Designing a helical minibinder against the Vsr repair protein

The surface this binder covers combines exposed aromatic side chains, loop backbone available for hydrogen bonding, and charged residues, many of them arginines. It belongs to Vsr, a DNA mismatch repair protein from Actinomycetes. The binder has 66 residues and meets the target with two helices. Every structure here is predicted, and every outcome is inferred from those predictions rather than measured.

Target sequence: MRGNRGRDTAPEMRLRSMLHARGLRYRVSTRPMVEVRRTADVVFPRVKVAVFVDGCYWHGCPEHYRPASTNSEFWRQKIEGNKQRDETTNRLLGEAGWTVIRAWEHEDPAAVVERVARAVRSAGAG

Starting binder sequence: SEEEFEEAFDRLKAEVYAAYEAKLEEVRALGMSEDDIEDEMERFEDEQDYVMQRRLEEFRERLAQQ

Structure prediction before any mutation:
Amino acid sequence: MRGNRGRDTAPEMRLRSMLHARGLRYRVSTRPMVEVRRTADVVFPRVKVAVFVDGCYWHGCPEHYRPASTNSEFWRQKIEGNKQRDETTNRLLGEAGWTVIRAWEHEDPAAVVERVARAVRSAGAG
Amino acid sequence: SEEEFEEAFDRLKAEVYAAYEAKLEEVRALGMSEDDIEDEMERFEDEQDYVMQRRLEEFRERLAQQ
């Protein structure tokens, strides 16, 4: 196995490394469904689990969101639009039988890995 | 201080806004479809989110060592 030790600079790469260490097999940066033009960071196609890692500043994380003093209308509209797109994606994938997991970049990777592993086990049992 | 951090955050947002507009002009000039532009800009936002997180963390660390 070739890991990104010492060069892990992105949250999704850290998550992927930990999933790999747990023996989980996944596809990266893949559309769960062609009809939904959204790429998930991690996809388990067999069990229909899709994982999105959301950036805190462009998706309006409750912990890290700060109102902008300049260009405020741009930031407000962009973040609201991203949130709406995320909600629509979750709904469409869910309607097609996918389990959608969204995690903030700031979340503890170990906790996220546990959520993913549980979802994969549950969806596979289905 | 918290005020110094907020000022740094505001400056960073202004830089990111400018970079976003420049990237959008760039991808539009390439003649991409609106759907492909949306995909490219989403990827750019993700990259910038990571950069913002790292720069703000580094700034907080410097303030904590004062």

Each step makes one or more substitutions in the parent sequence, meaning the best binder so far, and is judged against it. Substitutions always refer to the binder.

Step 1. V16 in helix 1 rests against target W58 and W75, while E38 in helix 2 forms a salt bridge with target R38. What do V16A and E38Q do together?

Result: The pair is computed to be favorable and enters the parent sequence. A16 still touches target W75, Q38 lies against target R85, and binder F5 reaches target R66. A smaller residue may fit better beside the tryptophans, but neither substitution is tested alone.

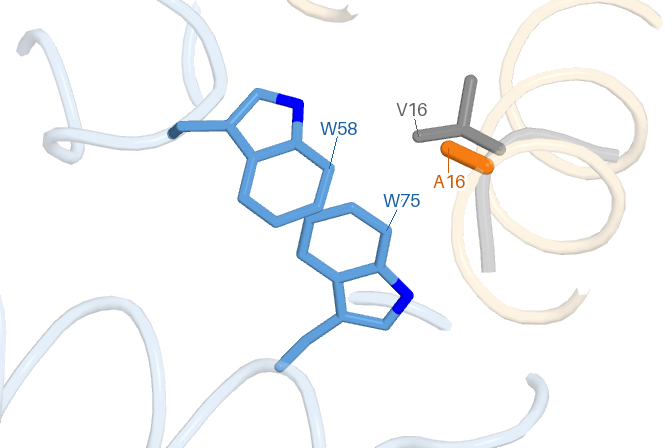
V16A beside target W58 and W75, with the old side chain in gray, the new one in orange and target residues in blue. Only one of the repeated predictions is pictured each time, with dashes for its possible hydrogen bonds; the text counts only contacts that most of the models share.

Step 2. In helix 2, D46 has no steady partner, Q48 touches target W58, and Y50 lies along target T9, A10 and P11. How do D46K, Q48S and Y50R fare?

Result: Computed to be favorable, all three are carried forward. K46 pairs with target D41 and hydrogen bonds to the target V53 backbone. S48 hydrogen bonds to target W58, and R50 keeps the tyrosine's packing while pairing with target E12. Better charge matching plausibly contributes, though the credit belongs to the group.

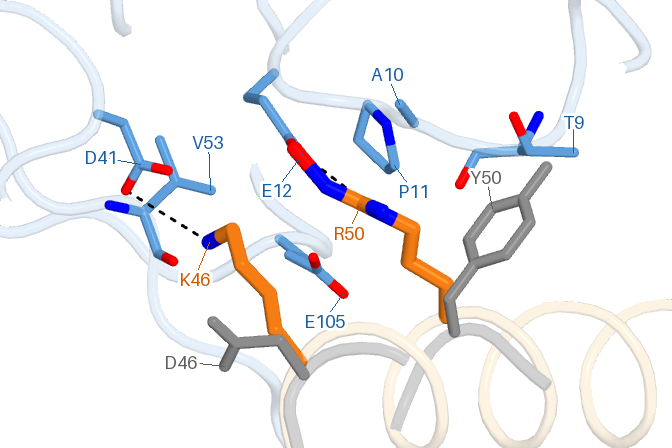
Y50R and D46K with target T9, A10, P11, E12, D41 and V53.

Step 3. K13 in helix 1 hydrogen bonds to the backbone of target R66 and P67 and touches target A68 and W75. D39 in helix 2 pairs with target R31 and R37. What follows from K13V and D39V?

Result: This step is computed to be unfavorable, so the parent sequence stands. V13 keeps the nonpolar contacts without the hydrogen bonds, and V39 finds no steady partner. The cost could come from shortening residue 13, removing an acid beside the arginines, or both.

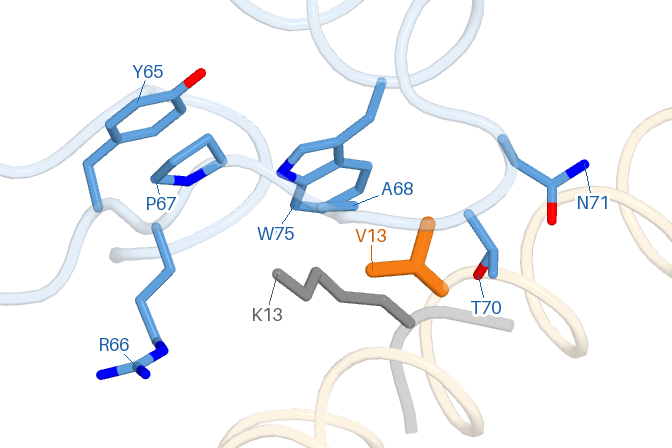
K13V with target R66, P67, A68 and W75.

Step 4. In helix 1, D10 hydrogen bonds to target S69, and Y20 nestles against target W58, F74 and K78. Q38 in helix 2 grazes target R85. What about D10F, Y20I and Q38Y?

Result: The combination is computed to be strongly unfavorable and is dropped. The binder cannot be placed reliably on the target, so there are no new contacts to explain the loss or single out a substitution.

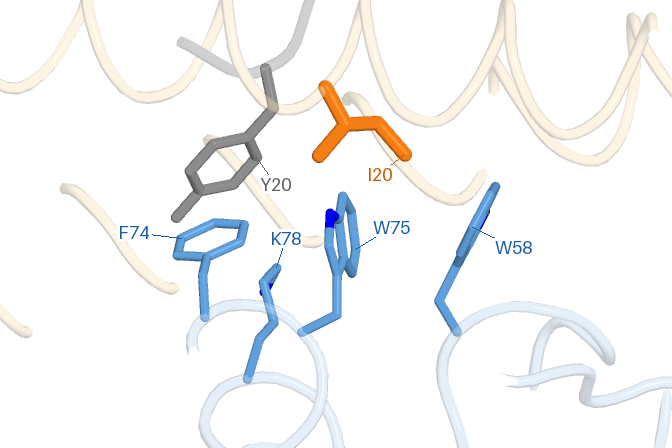
Y20I with target W58, F74, W75 and K78.

Step 5. D35 in helix 2 sits against target R37. What does D35V do?

Result: It is computed to be unfavorable and is not kept. Valine still touches target R37, but binder D10 loses its hydrogen bond to target S69, and binder Q53 its packing against target Y57. A negative charge probably suits the arginine's surroundings even without a steady salt bridge.

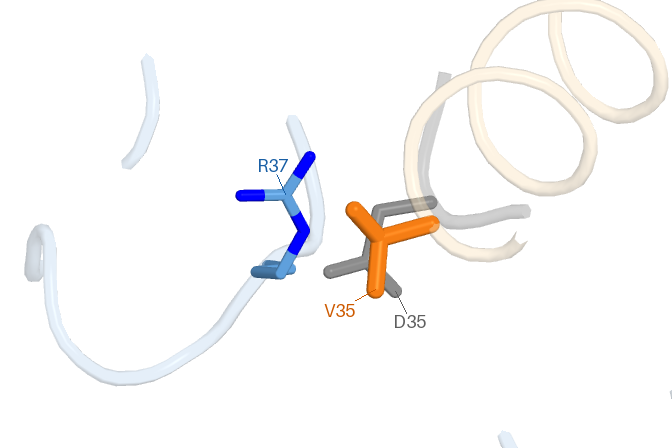
D35V next to target R37.

Step 6. E2 in helix 1 pairs with target R66. E45 in helix 2 touches target W58, forms a salt bridge with target K78 and hydrogen bonds to target N82. How do E2Y and E45F turn out?

Result: Together they are computed to be strongly unfavorable, and the glutamates stay. Y2 only brushes target R66, while F45 keeps the same neighbors without the polar bonds. Aromatic bulk seems a poor replacement for charge at one or both sites.

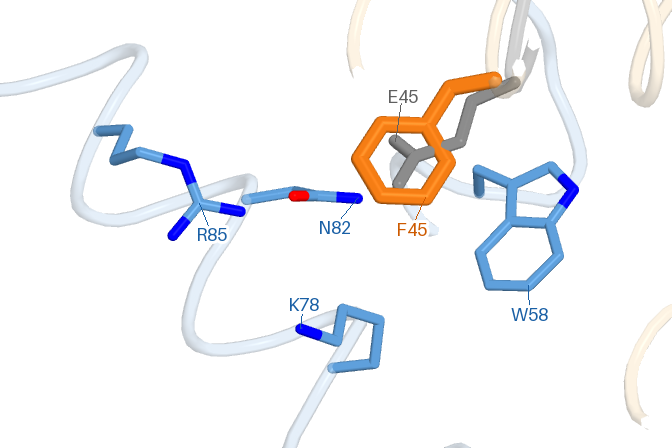
E45F among target W58, K78, N82 and R85.

Step 7. R54 in helix 2 makes a salt bridge with target D8. What is the effect of R54F?

Result: Arginine stays, because the substitution is computed to be unfavorable. F54 lies against target R5 and G6, a polar stretch that probably offers the ring too little to repay the lost charge pair.

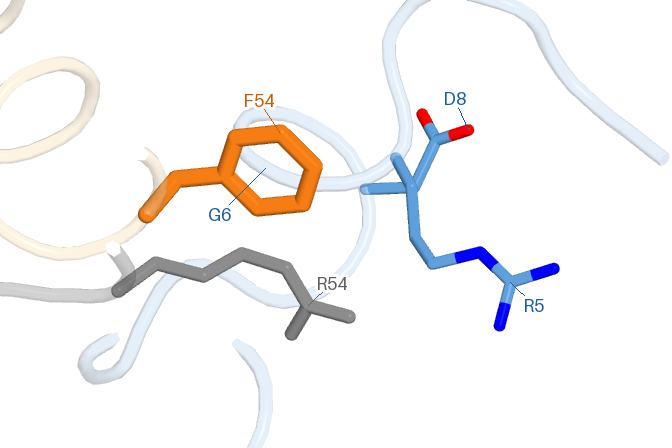
R54F near target R5, G6 and D8.

Step 8. E42 in helix 2 pairs with target R38 and R85. Does shortening it through E42D matter?

Result: The change is computed to be about neutral, and E42 remains. D42 pairs only with target R85, which suggests that a shorter acid can do most of the job.

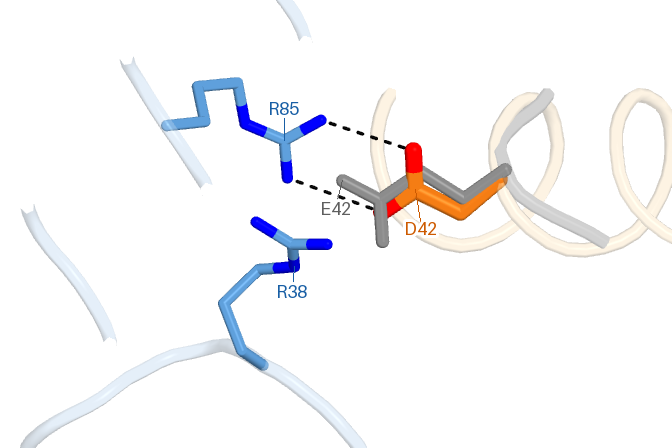
E42D with target R38 and R85.

Step 9. D49 in helix 2 fits against target G55, Y57 and W58, hydrogen bonding to the backbone of the aromatic pair. What happens with D49G?

Result: Glycine is computed to be unfavorable and is discarded. It makes only faint contact with target Y57 and W58, and binder F44 also leaves that tryptophan. The acid likely anchors this target loop, and glycine may additionally loosen the binder's helix.

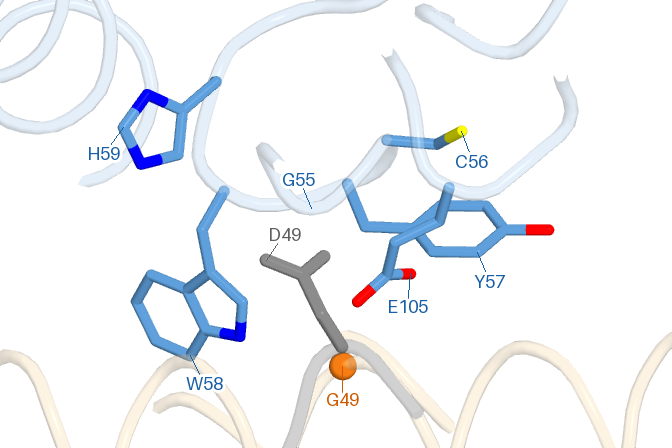
D49G beside the target loop from G55 to H59.

Step 10. In helix 2, R50 lies along target T9 to P11 and pairs with target E12, while Q53 touches and hydrogen bonds to target Y57. What comes of R50Q with Q53I?

Result: The step is computed to be strongly unfavorable, leaving the parent sequence unchanged. Q50 trades the arginine's contacts for a hydrogen bond to target E105, and I53 touches target Y57 without bonding. Losing a large side chain at position 50 may matter, but its share cannot be separated from that of Q53I.

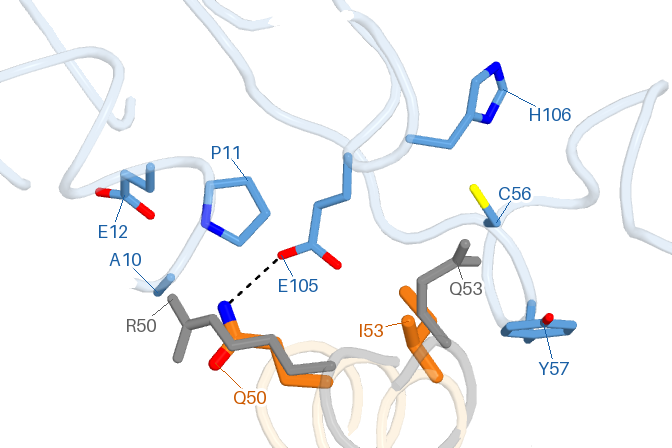
R50Q and Q53I with target A10, P11, E12, Y57 and E105.

Step 11. The ring of Y20 in helix 1 meets target W58, F74 and K78. How does Y20L fare alone?

Result: Leucine is computed to be strongly unfavorable, so tyrosine stays. L20 touches target W58 and W75 but misses target F74 and K78, and other helix 1 contacts shift. Tyrosine's reach and flat ring appear to matter beyond simple hydrophobicity, which may also bear on Y20I in step 4.

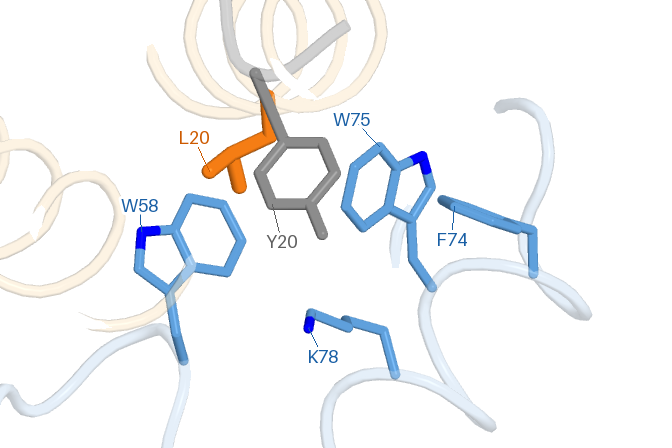
Y20L with target W58, F74, W75 and K78.

Step 12. Binder K13 bonds to the backbone of target R66 and P67, binder E45 to target K78 and N82, and binder Q53 to target Y57. What do K13V, E45W and Q53W produce?

Result: Computed to be strongly unfavorable, the set is dropped. V13 touches only target W75, W45 meets target W58, W75 and K78, and W53 meets target C56, Y57 and H106. None keeps its predecessor's polar bonds, and the added bulk apparently fails to compensate.

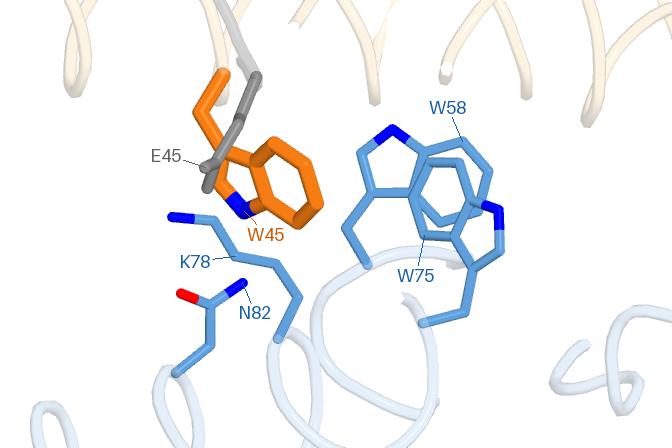
E45W among target W58, W75, K78 and N82.

Step 13. Besides bonding to the backbone of target R66 and P67, K13 in helix 1 stretches across target A68 and W75. What does K13M do?

Result: Methionine is computed to be favorable and joins the parent sequence. It gives up the hydrogen bonds but settles against target Y65, A68 and W75, while binder Q53 loses touch with target Y57. A long, flexible, uncharged chain probably suits this nonpolar niche, reaching farther than valine without the cost of partly burying a charge.

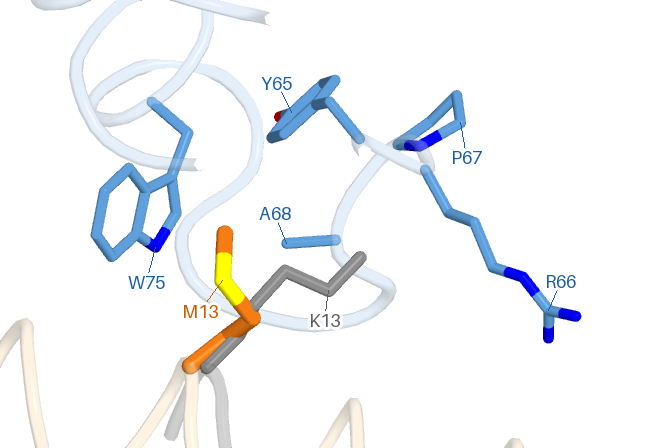
K13M with target Y65, R66, P67, A68 and W75.

Step 14. D10 in helix 1 hydrogen bonds to target S69. In helix 2, Q38 touches target R85, and S48 hydrogen bonds to target W58. How do D10E, Q38E and S48Q compare?

Result: The trio is computed to make little difference and is not adopted. E10 bonds to target S69 and T70, E38 pairs with target R38, and Q48 touches target W58 without a hydrogen bond. Losses elsewhere, including the contact of binder M13 with target Y65, may cancel the gains.

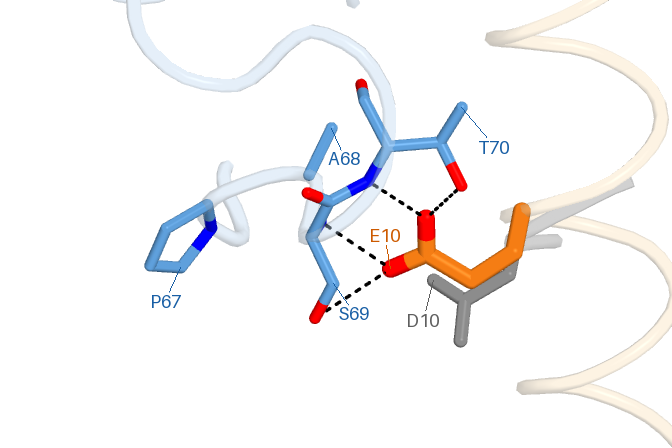
D10E beside target P67, A68, S69 and T70.

Step 15. In helix 2, Q38 rests against target R85, and R50 now pairs with target E12 and E105. What if Q38E and R50Y restore the starting residues?

Result: The computed outcome is essentially unchanged, and the parent sequence is retained. E38 pairs with target R37, R38 and R85, Y50 lies along target T9 to P11 with a backbone hydrogen bond, and binder K46 picks up target E12. Position 50 seems to accept either large residue, though the substitutions could offset each other.

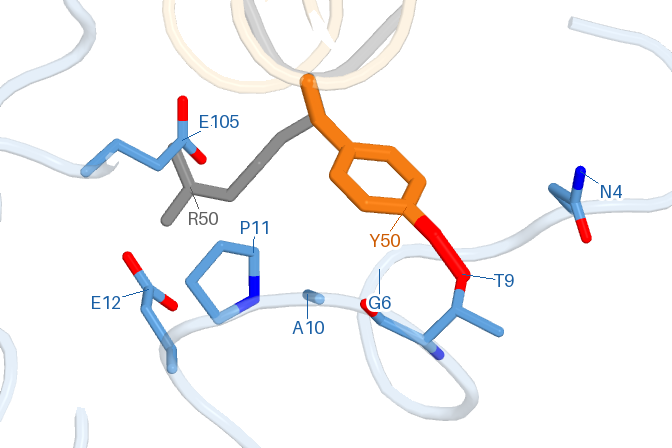
R50Y with target T9, A10, P11, E12 and E105.

Step 16. In helix 2, S48 hydrogen bonds to target W58, and D49 to the backbone of target Y57 and W58. What follows from S48Q and D49E?

Result: The pair is computed to be roughly neutral and is not carried forward. Q48 touches target W58 without bonding, while E49 preserves the backbone hydrogen bonds. Compared with D49G, this suggests that having an acid there matters more than its exact length.

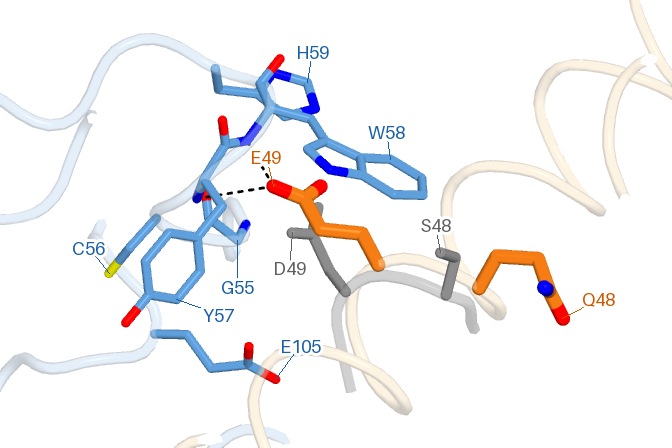
D49E and S48Q beside target G55, Y57 and W58.

The best design overall is the parent sequence from step 13, carrying K13M, V16A, E38Q, D46K, Q48S and Y50R. It is computed to be far more favorable than the start, and its interface is predicted with confidence.

Final binder sequence: SEEEFEEAFDRLMAEAYAAYEAKLEEVRALGMSEDDIQDEMERFEKESDRVMQRRLEEFRERLAQQ

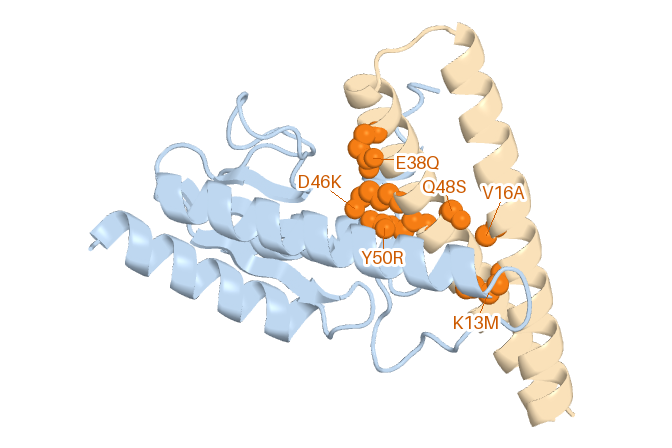
The whole final complex, with the target in pale blue, the binder in pale orange and side chains that differ from the start as orange spheres.

The predictions favor a binder that fits closely around target Y57, W58, F74 and W75. On helix 1, the clearest preferences are tyrosine at position 20 and a long nonpolar methionine at 13, with alanine sufficient at 16. Binder F9, Y17, F44, M52 and L56 also cover this patch, though their importance is untested.

On helix 2, the predictions favor matched polar groups: an acid at 49 for the target loop backbone, acids at 35 and 42 facing target arginines, and arginine at 54. Evidence from combined substitutions also supports acids at 39 and 45, lysine at 46, and arginine or tyrosine at 50, while positions 38 and 48 appear tolerant of the polar residues tried. For predicted binding, the changes to avoid are replacing Y20 with an aliphatic residue, removing the side chain at 49, and trading the charged residues of helix 2 for hydrophobic ones.